Mutating a minibinder against a PRC-barrel domain protein

The target is a PRC-barrel domain protein from Phyllobacteriaceae.

Target sequence: MLKLKHSAFLAAALASSTAFAQGAWTKLEDNVQVPAIGATVDQVEDLDVHNASGTKIGEVDDVLGTDASTPSALVVEFEQGGAYPKEEIVVPLDQFTWENNRLTLNVDAEGVSAMEIWND

Starting binder: ETFVEKQRLKVEKYLDNFNFSSDPEVFEAQLKAAKKKFKKLLEKKLGKLLDKLVKEFGLTPEQKKALKSAKNKELRKMRRDLFYKFKIRFYQ

The two are predicted to dock like this:
């Protein structure tokens, strides 16, 4: 537990932030299709995110892919003042259910807090 | 004053002068639409700034990407804080 590498970790996180924005994810163009939802990226970016109880907990900010045409994750901005992180979070697409024109996040706030922070 | 600070002032002035509805459902839709509008507008303005800087200073593709990432992070924080301020103001 006593790894005094927190400073080095923060420095690596800043460097990783740069490489992270460049290497891990691609922001998809507005006209790309997101088959899981049956909508374009532009339309998906209009969606609210709900919890299992149907309460709005956030909204989609961006759609990310592993390449320019393969949707893989959503950047979610959560409602401030709640249990969810105040940072934008990269949430894999398979953590959502799309049904009845509603996007539901299948993990709770604790699960989200363990996910990747979006810095780009 | 920085690019991000300049943009914050412009967006804030627009929101201050916007005739938001007193109906919460309509207000939320208006605020969301404004947030999306400025997200796209600011990404475009940053792109133009970066293109100018590439030409002026000869930035490599890696340097351009790093600067874009850093500025997008600043713009996201600015938009998040600013739009939350207006949301809180409506409900208080």
């Amino acid at each position: 537990m006593l790894k005094l590498k927190h400073s080095a970790f923060l420095a690596a996180a800043l460097a990783s932030s740069t490489a992270f924005a460049q290497g891990a994810w691609t922001k998809l163009e507005d006209n790309v299709q997101v088959p899981a939802i049956g909508a374009t990226v532009d339309q998906v970016e209009d969606l609210d995110v709900h919890n299992a109880s149907g309460t709005k907990i956030g909204e989609v900010d961006d759609v990310l892919g592993t390449d320019a045409s393969t949707p893989s994750a959503l950047v979610v901005e959560f409602e401030q003042g709640g249990a969810y992180p105040k940072e934008e979070i990269v949430v894999p697409l398979d953590q959502f259910t799309w049904e009845n024109n509603r996007l539901t996040l299948n993990v709770d706030a604790e699960g989200v807090s363990a996910m990747e922070i979006w810095n780009d | 004053e920085t690019f991000v600070e300049k943009q914050r002032l412009k967006v804030e002035k627009y929101l201050d002068n916007f005739n938001f509805s007193s109906d919460p459902e309509v207000f939320e839709a208006q605020l969301k639409a404004a947030k999306k509008k400025f997200k796209k507008l600011l990404e475009k303005k940053l792109g133009k700034l970066l293109d100018k800087l590439v030409k002026e200073f000869g930035l490599t593709p890696e340097q351009k990407k790093a600067l874009k990432s850093a500025k997008n992070k600043e713009l996201r924080k600015m938009r998040r804080d600013l739009f939350y301020k207006f949301k809180i103001r409506f409900y208080q």

All structures here are modelled, and each verdict on binding is a prediction drawn from the modelled interface, not a measurement.

Design 1 introduces K39R/Q63E/K71E into the starting binder and is expected to help. On helix 2, binder K39 lay against target D61 and formed a salt bridge with D62, near the target's like-charged K27. The arginine instead pairs with target D61 and hydrogen-bonds to its backbone. The pose shifts, and on helix 3 the previously unengaged positions 63 and 71 meet target L14 and L2, respectively. Arginine's broad hydrogen-bonding group plausibly suits this acidic patch, but the mutations cannot be separated here. This design becomes the parent.

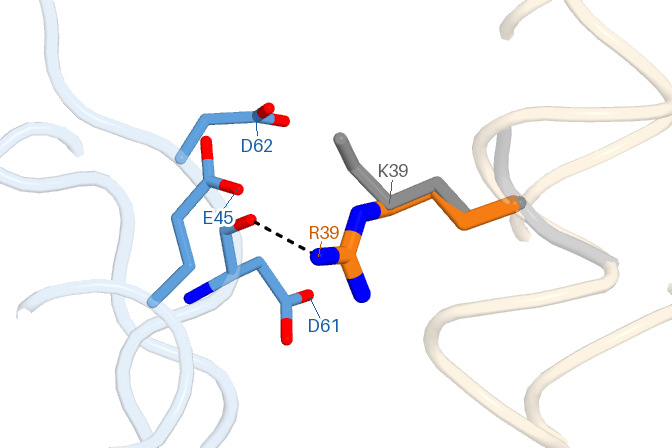
K39R near target E45, D61 and D62, with the old side chain in gray overlaid on the new pose, the new one in orange and target residues in blue. Here and below, any dashes link polar atoms that lie close in one sampled model; only those that persist from model to model count as bonds in the text.

Design 2, K73Y, is expected to hurt. Lysine and tyrosine at this helix 3 position both only graze target N119, while binder E63 loses contact with target L14. The local contacts do not explain the result, and the parent stays.

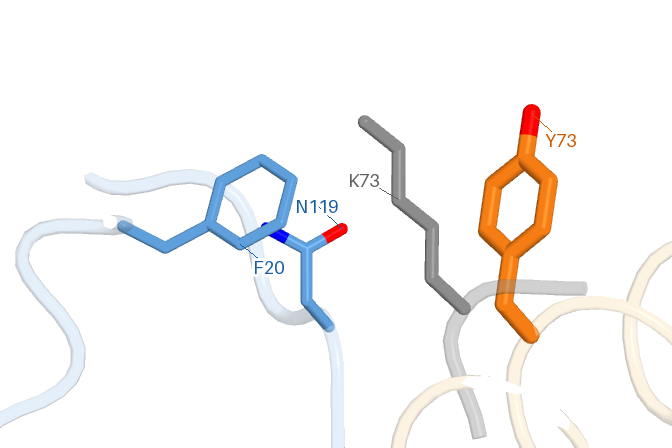
K73Y beside target F20 and N119.

Design 3 makes R76L on helix 3, a mutation expected to help. The arginine rested against target E88, W118 and D120 and hydrogen-bonded to the D120 backbone. Leucine sits against target E88, W118 and N119, and binder N72 gains hydrogen bonds to the backbone of target N119 and D120. Binder E43 also settles against target K27, though binder E63 leaves target L14. A compact nonpolar side chain may let the target's C-terminal tail lie better along the helix. R76L is carried into the parent.

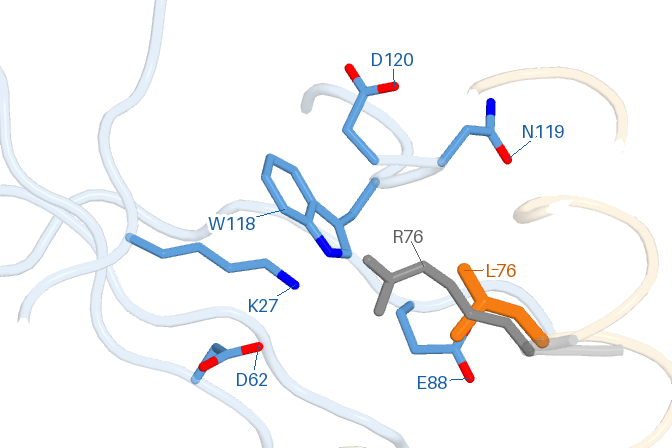
R76L among target E88, W118, N119 and D120.

Design 4 combines R39K/K40R/K87Q and is expected to hurt badly. In the parent, binder R39 forms a salt bridge with target D62, binder K40 with target D30 and E45, and binder K87 with target E79. The variant cannot be placed reliably, so its contacts are unknown. Changed side-chain geometry at 39 and 40 or the lost charge at 87 could each contribute. None is kept.

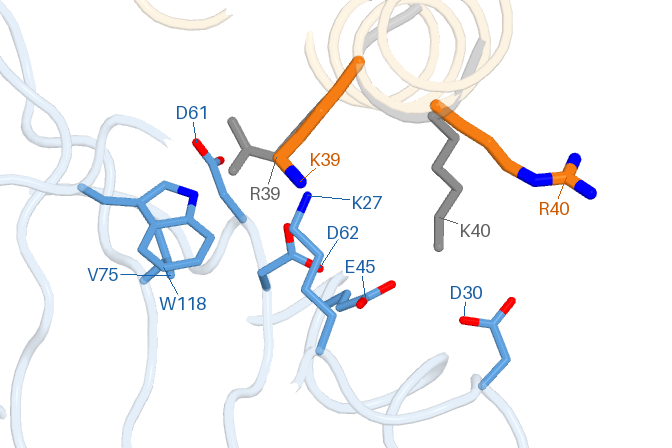
K40R and R39K on the parent's pose, near target D30, E45, D61 and D62.

With K73R/R79Y/R80K, design 5 is expected to hurt a great deal. Binder R79 had salt bridges to target D61, E77 and E88, whereas tyrosine finds no lasting partner. Lysine at 80 retains the backbone hydrogen bonds with target Q80 and K86 but loses the salt bridge to E88, and binder R73 only brushes target N119. The pose shifts, separating binder L76 from target W118 and N119. Lost charge pairing along helix 3 is a likely cause, though no mutation is isolated. The parent is unchanged.

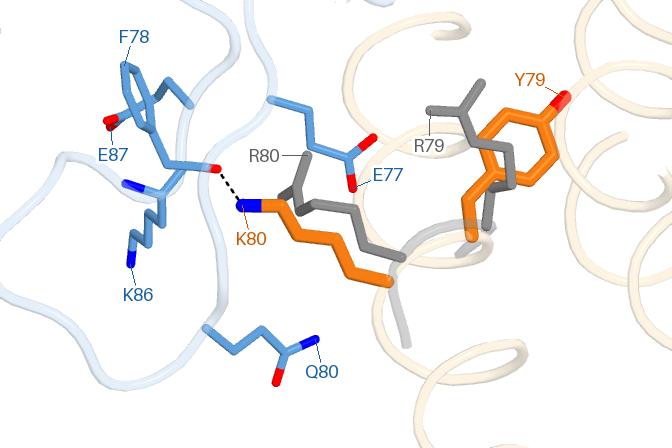
R80K and R79Y in the new pose, with target E77, F78, Q80, K86 and E87.

Design 6 carries R39A/S69N/N72K, which is expected to hurt severely. The model gives no dependable pose. Alanine cannot reproduce binder R39's contacts with target D61 and D62. The other mutations alter residues that hold the target's tail: binder S69 hydrogen-bonded to target D120, and binder N72 to the backbone of target N119 and D120. Damage at either site could account for the outcome, and the set is dropped.

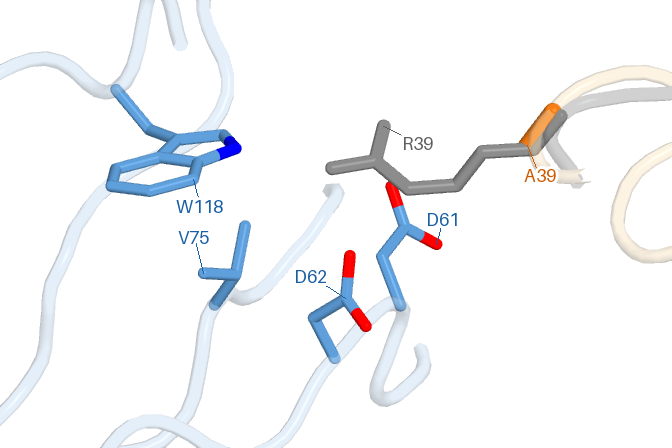
R39A on the parent's pose, near target D61, D62, V75 and W118.

Design 7, L9E, is expected to make little difference. Neither side chain at this helix 1 position makes a sustained contact with the target, which fits the result. The parent keeps L9.

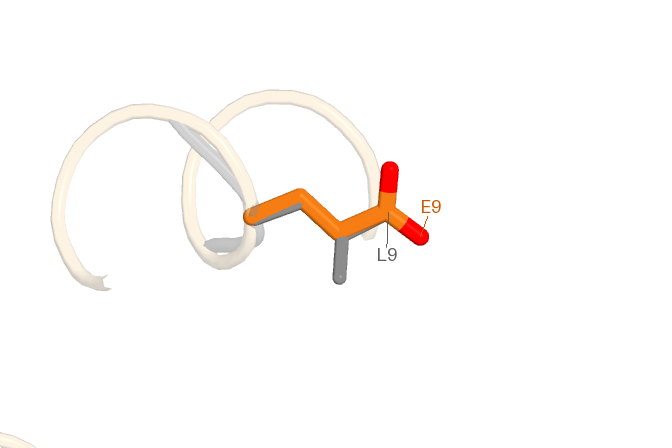
L9E, with no target residue near enough to draw.

In design 8, K40F/E43D/K73P is expected to hurt greatly. Phenylalanine cannot replace binder K40's salt bridges to target D30 and E45. Aspartate shortens the side chain that paired with target K27, and proline may distort helix 3 where it meets target N119. These remain inferences, since no trustworthy complex emerges. The parent stands.

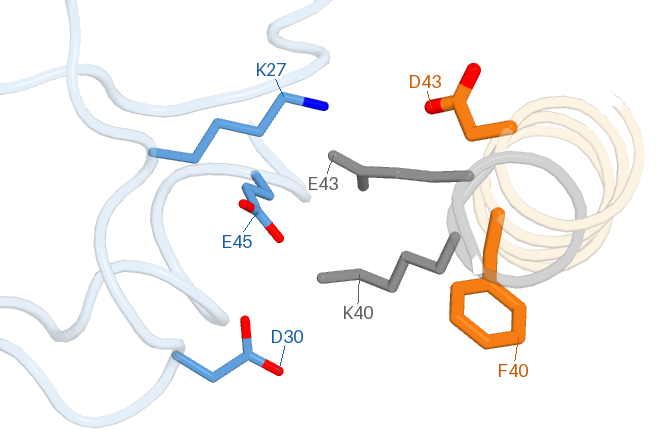
K40F and E43D on the parent's pose, with target K27, D30 and E45.

Design 9 tests K73Y/L76H/R80Q, and the combination is expected to hurt. In a shifted pose, histidine at 76 trades leucine's contacts with target W118 and N119 for target E77 and the K86 backbone. Glutamine at binder position 80 still meets target Q80 but gives up arginine's contacts along target K86 to E88, including the salt bridge. The tyrosine makes only glancing contact, and binder R79 loses its pairing with target D61 and E77. Poorer charge matching may be responsible. The mutations are discarded.

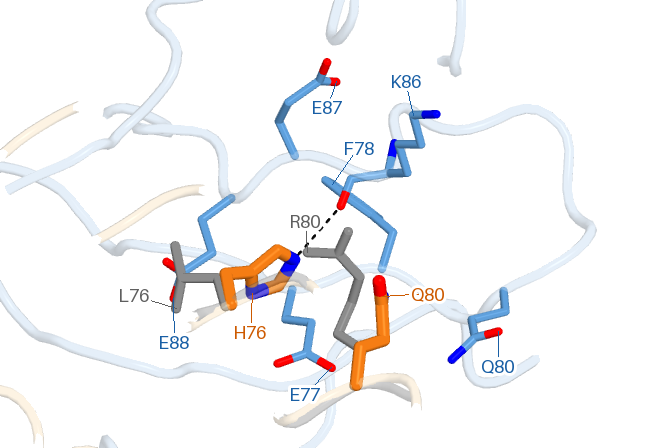
R80Q and L76H in the new pose, near target E77, Q80, K86 and E88.

Design 10, R79W/Y84N/K87Q, is expected to hurt substantially. It removes the charges through which binder R79 paired with target D61, E77 and E88 and binder K87 with target E79, along with the ring that lay against target Q80. No reliable binding arrangement is found, so the helix 3 face seems important, although each mutation's share is unknown. The parent is retained.

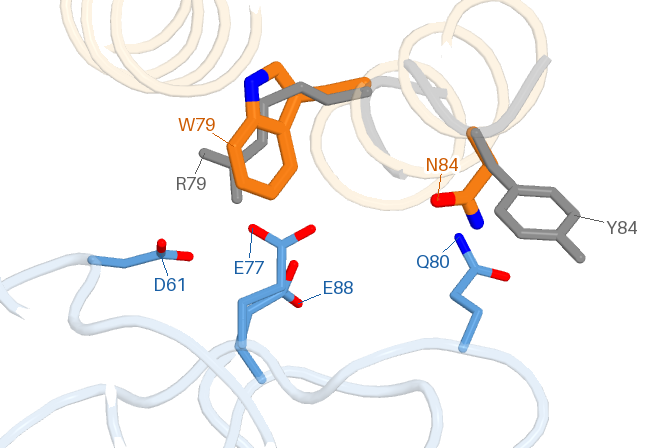
R79W and Y84N on the parent's pose, with target D61, E77, Q80 and E88.

The single mutation K32D in design 11 is expected to hurt sharply. This helix 2 lysine formed a salt bridge with target D48, hydrogen-bonded to the D46 backbone and lay against D46 and E59. Aspartate would put a negative charge among those acids, and the model no longer settles on a pose. The parent keeps K32.

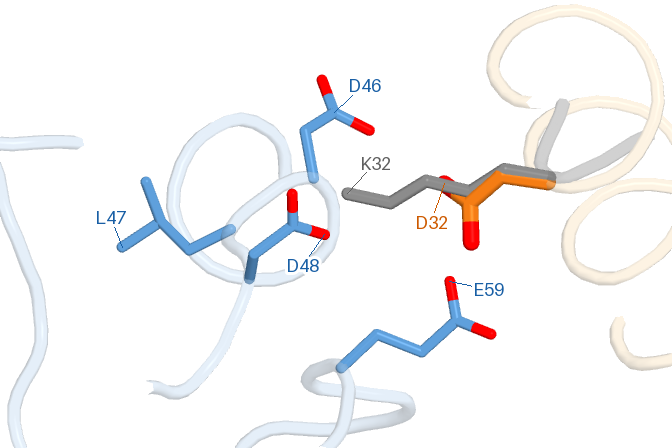
K32D on the parent's pose, beside target D46, L47, D48 and E59.

Design 12 tries K32L, which is also expected to hurt badly. Placement on the target is again uncertain. Leucine adds no negative charge, so repulsion alone cannot explain both results at this position. More likely the site needs lysine's charged amine for the salt bridge and backbone hydrogen bond. K32 stays.

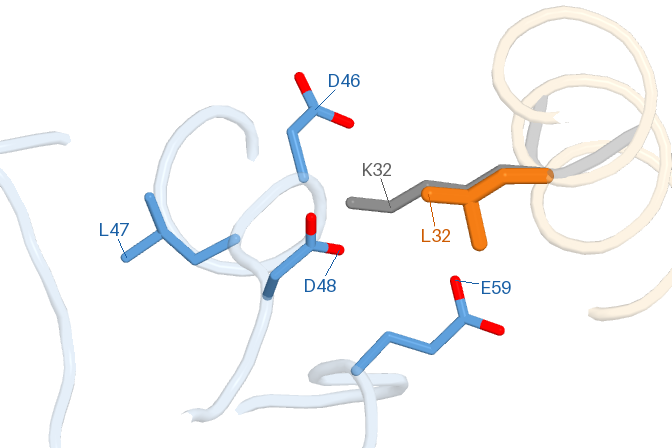
K32L on the parent's pose, beside target D46, L47, D48 and E59.

Design 13 takes K73R alone and is expected to help. The lysine rested against target N119 and arginine only skims it, so direct contact does not explain the gain. Elsewhere, salt bridges appear between binder R39 and target E88 and between binder K40 and target D42, while some packing is lost, including binder L76 against target W118. The benefit may be indirect. It also suggests that design 5 suffered from its mutations at 79 and 80. This design is the new parent.

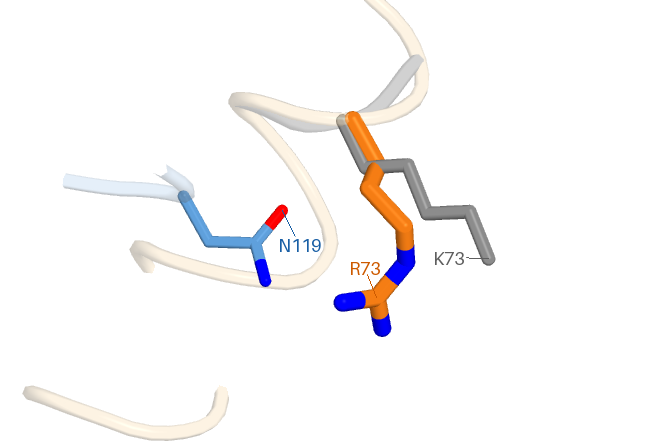
K73R in the new pose, next to target N119.

Design 14 makes the reversion R39K, expected to hurt considerably. The arginine formed salt bridges with target D61, D62 and E88 and hydrogen-bonded to the D61 backbone. Of these, lysine keeps only the bridge to target D62, and it remains near target K27. Since the charge is the same, arginine's reach and forked end probably make the difference. This supports a role for K39R in design 1, and R39 is kept.

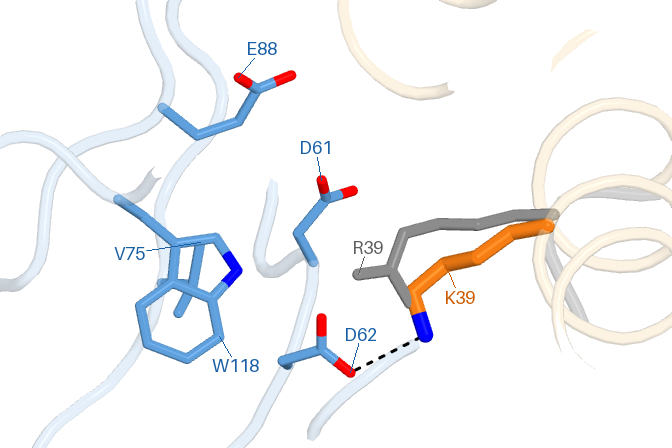
R39K among target D61, D62, V75, E88 and W118.

For design 15, K32E/F57I/E63W is expected to hurt heavily. No credible pose results. Glutamate reverses the charge facing target D46 and D48, which could be enough given the single mutations at 32. Binder F57 had no regular target contact and binder E63 touched target L14, so changes to the fold or to that contact may also contribute. The parent is unchanged.

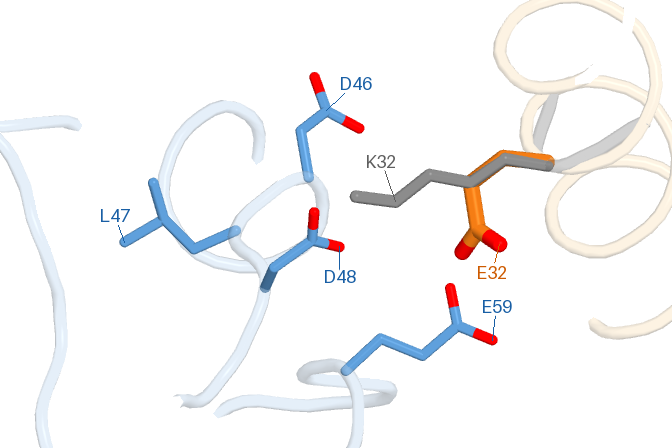
K32E on the parent's pose, near target D46, L47, D48 and E59.

Design 16 brings together K35E/E74N/Y84R and is expected to hurt a great deal. Binder K35 paired with target E59 and E77, which glutamate would probably repel. Binder Y84 lay against target Q80, while binder E74 had no stable partner on the target. The variant cannot be positioned with confidence, and the charge reversal is a plausible but unisolated cause. The set is not kept.

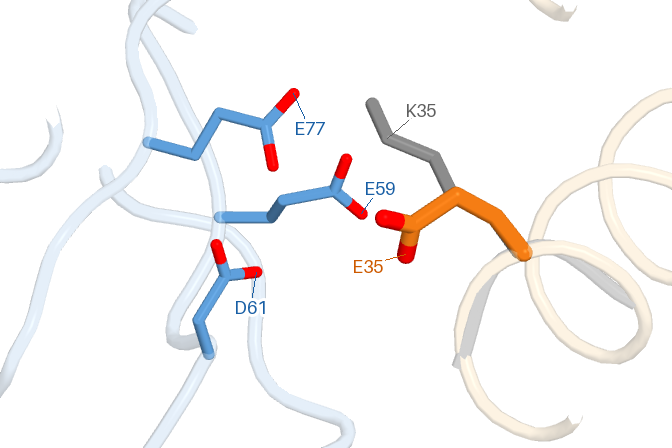
K35E on the parent's pose, with target E59, D61 and E77.

The best overall is design 13, which carries K39R/Q63E/K71E/K73R/R76L. Its interface is modelled with confidence, and it is predicted to bind far better than the starting binder.

Final binder: ETFVEKQRLKVEKYLDNFNFSSDPEVFEAQLKAAKKKFRKLLEKKLGKLLDKLVKEFGLTPEEKKALKSAENRELLKMRRDLFYKFKIRFYQ

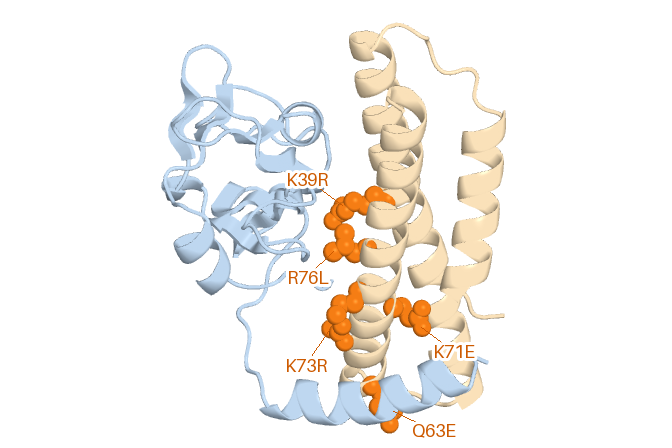
The final complex, with the target in pale blue, the binder in pale orange and side chains that differ from the start as orange spheres.

The predictions favor a binder that presents positive side chains to this target's acidic surface. On helix 2, the clearest preferences are lysine at 32, facing target D46 and D48, and arginine at 39, reaching target D61, D62 and E88. Binder K35, K36 and K40 extend the salt bridges, although K35 and K40 are mutated only in combinations and K36 is untested.

On helix 3, single mutations favor leucine over arginine at 76, near target E88, and arginine over lysine or tyrosine at 73, for reasons the direct contacts leave unclear. Combined mutations suggest keeping binder N72 for the backbone of the target's tail, binder R79, R80 and K87 for target E77, E79 and E88, and binder Y84 against target Q80. The predictions disfavor acidic or neutral replacements for the positive residues that form salt bridges, and at position 39 even lysine is a poor substitute for arginine.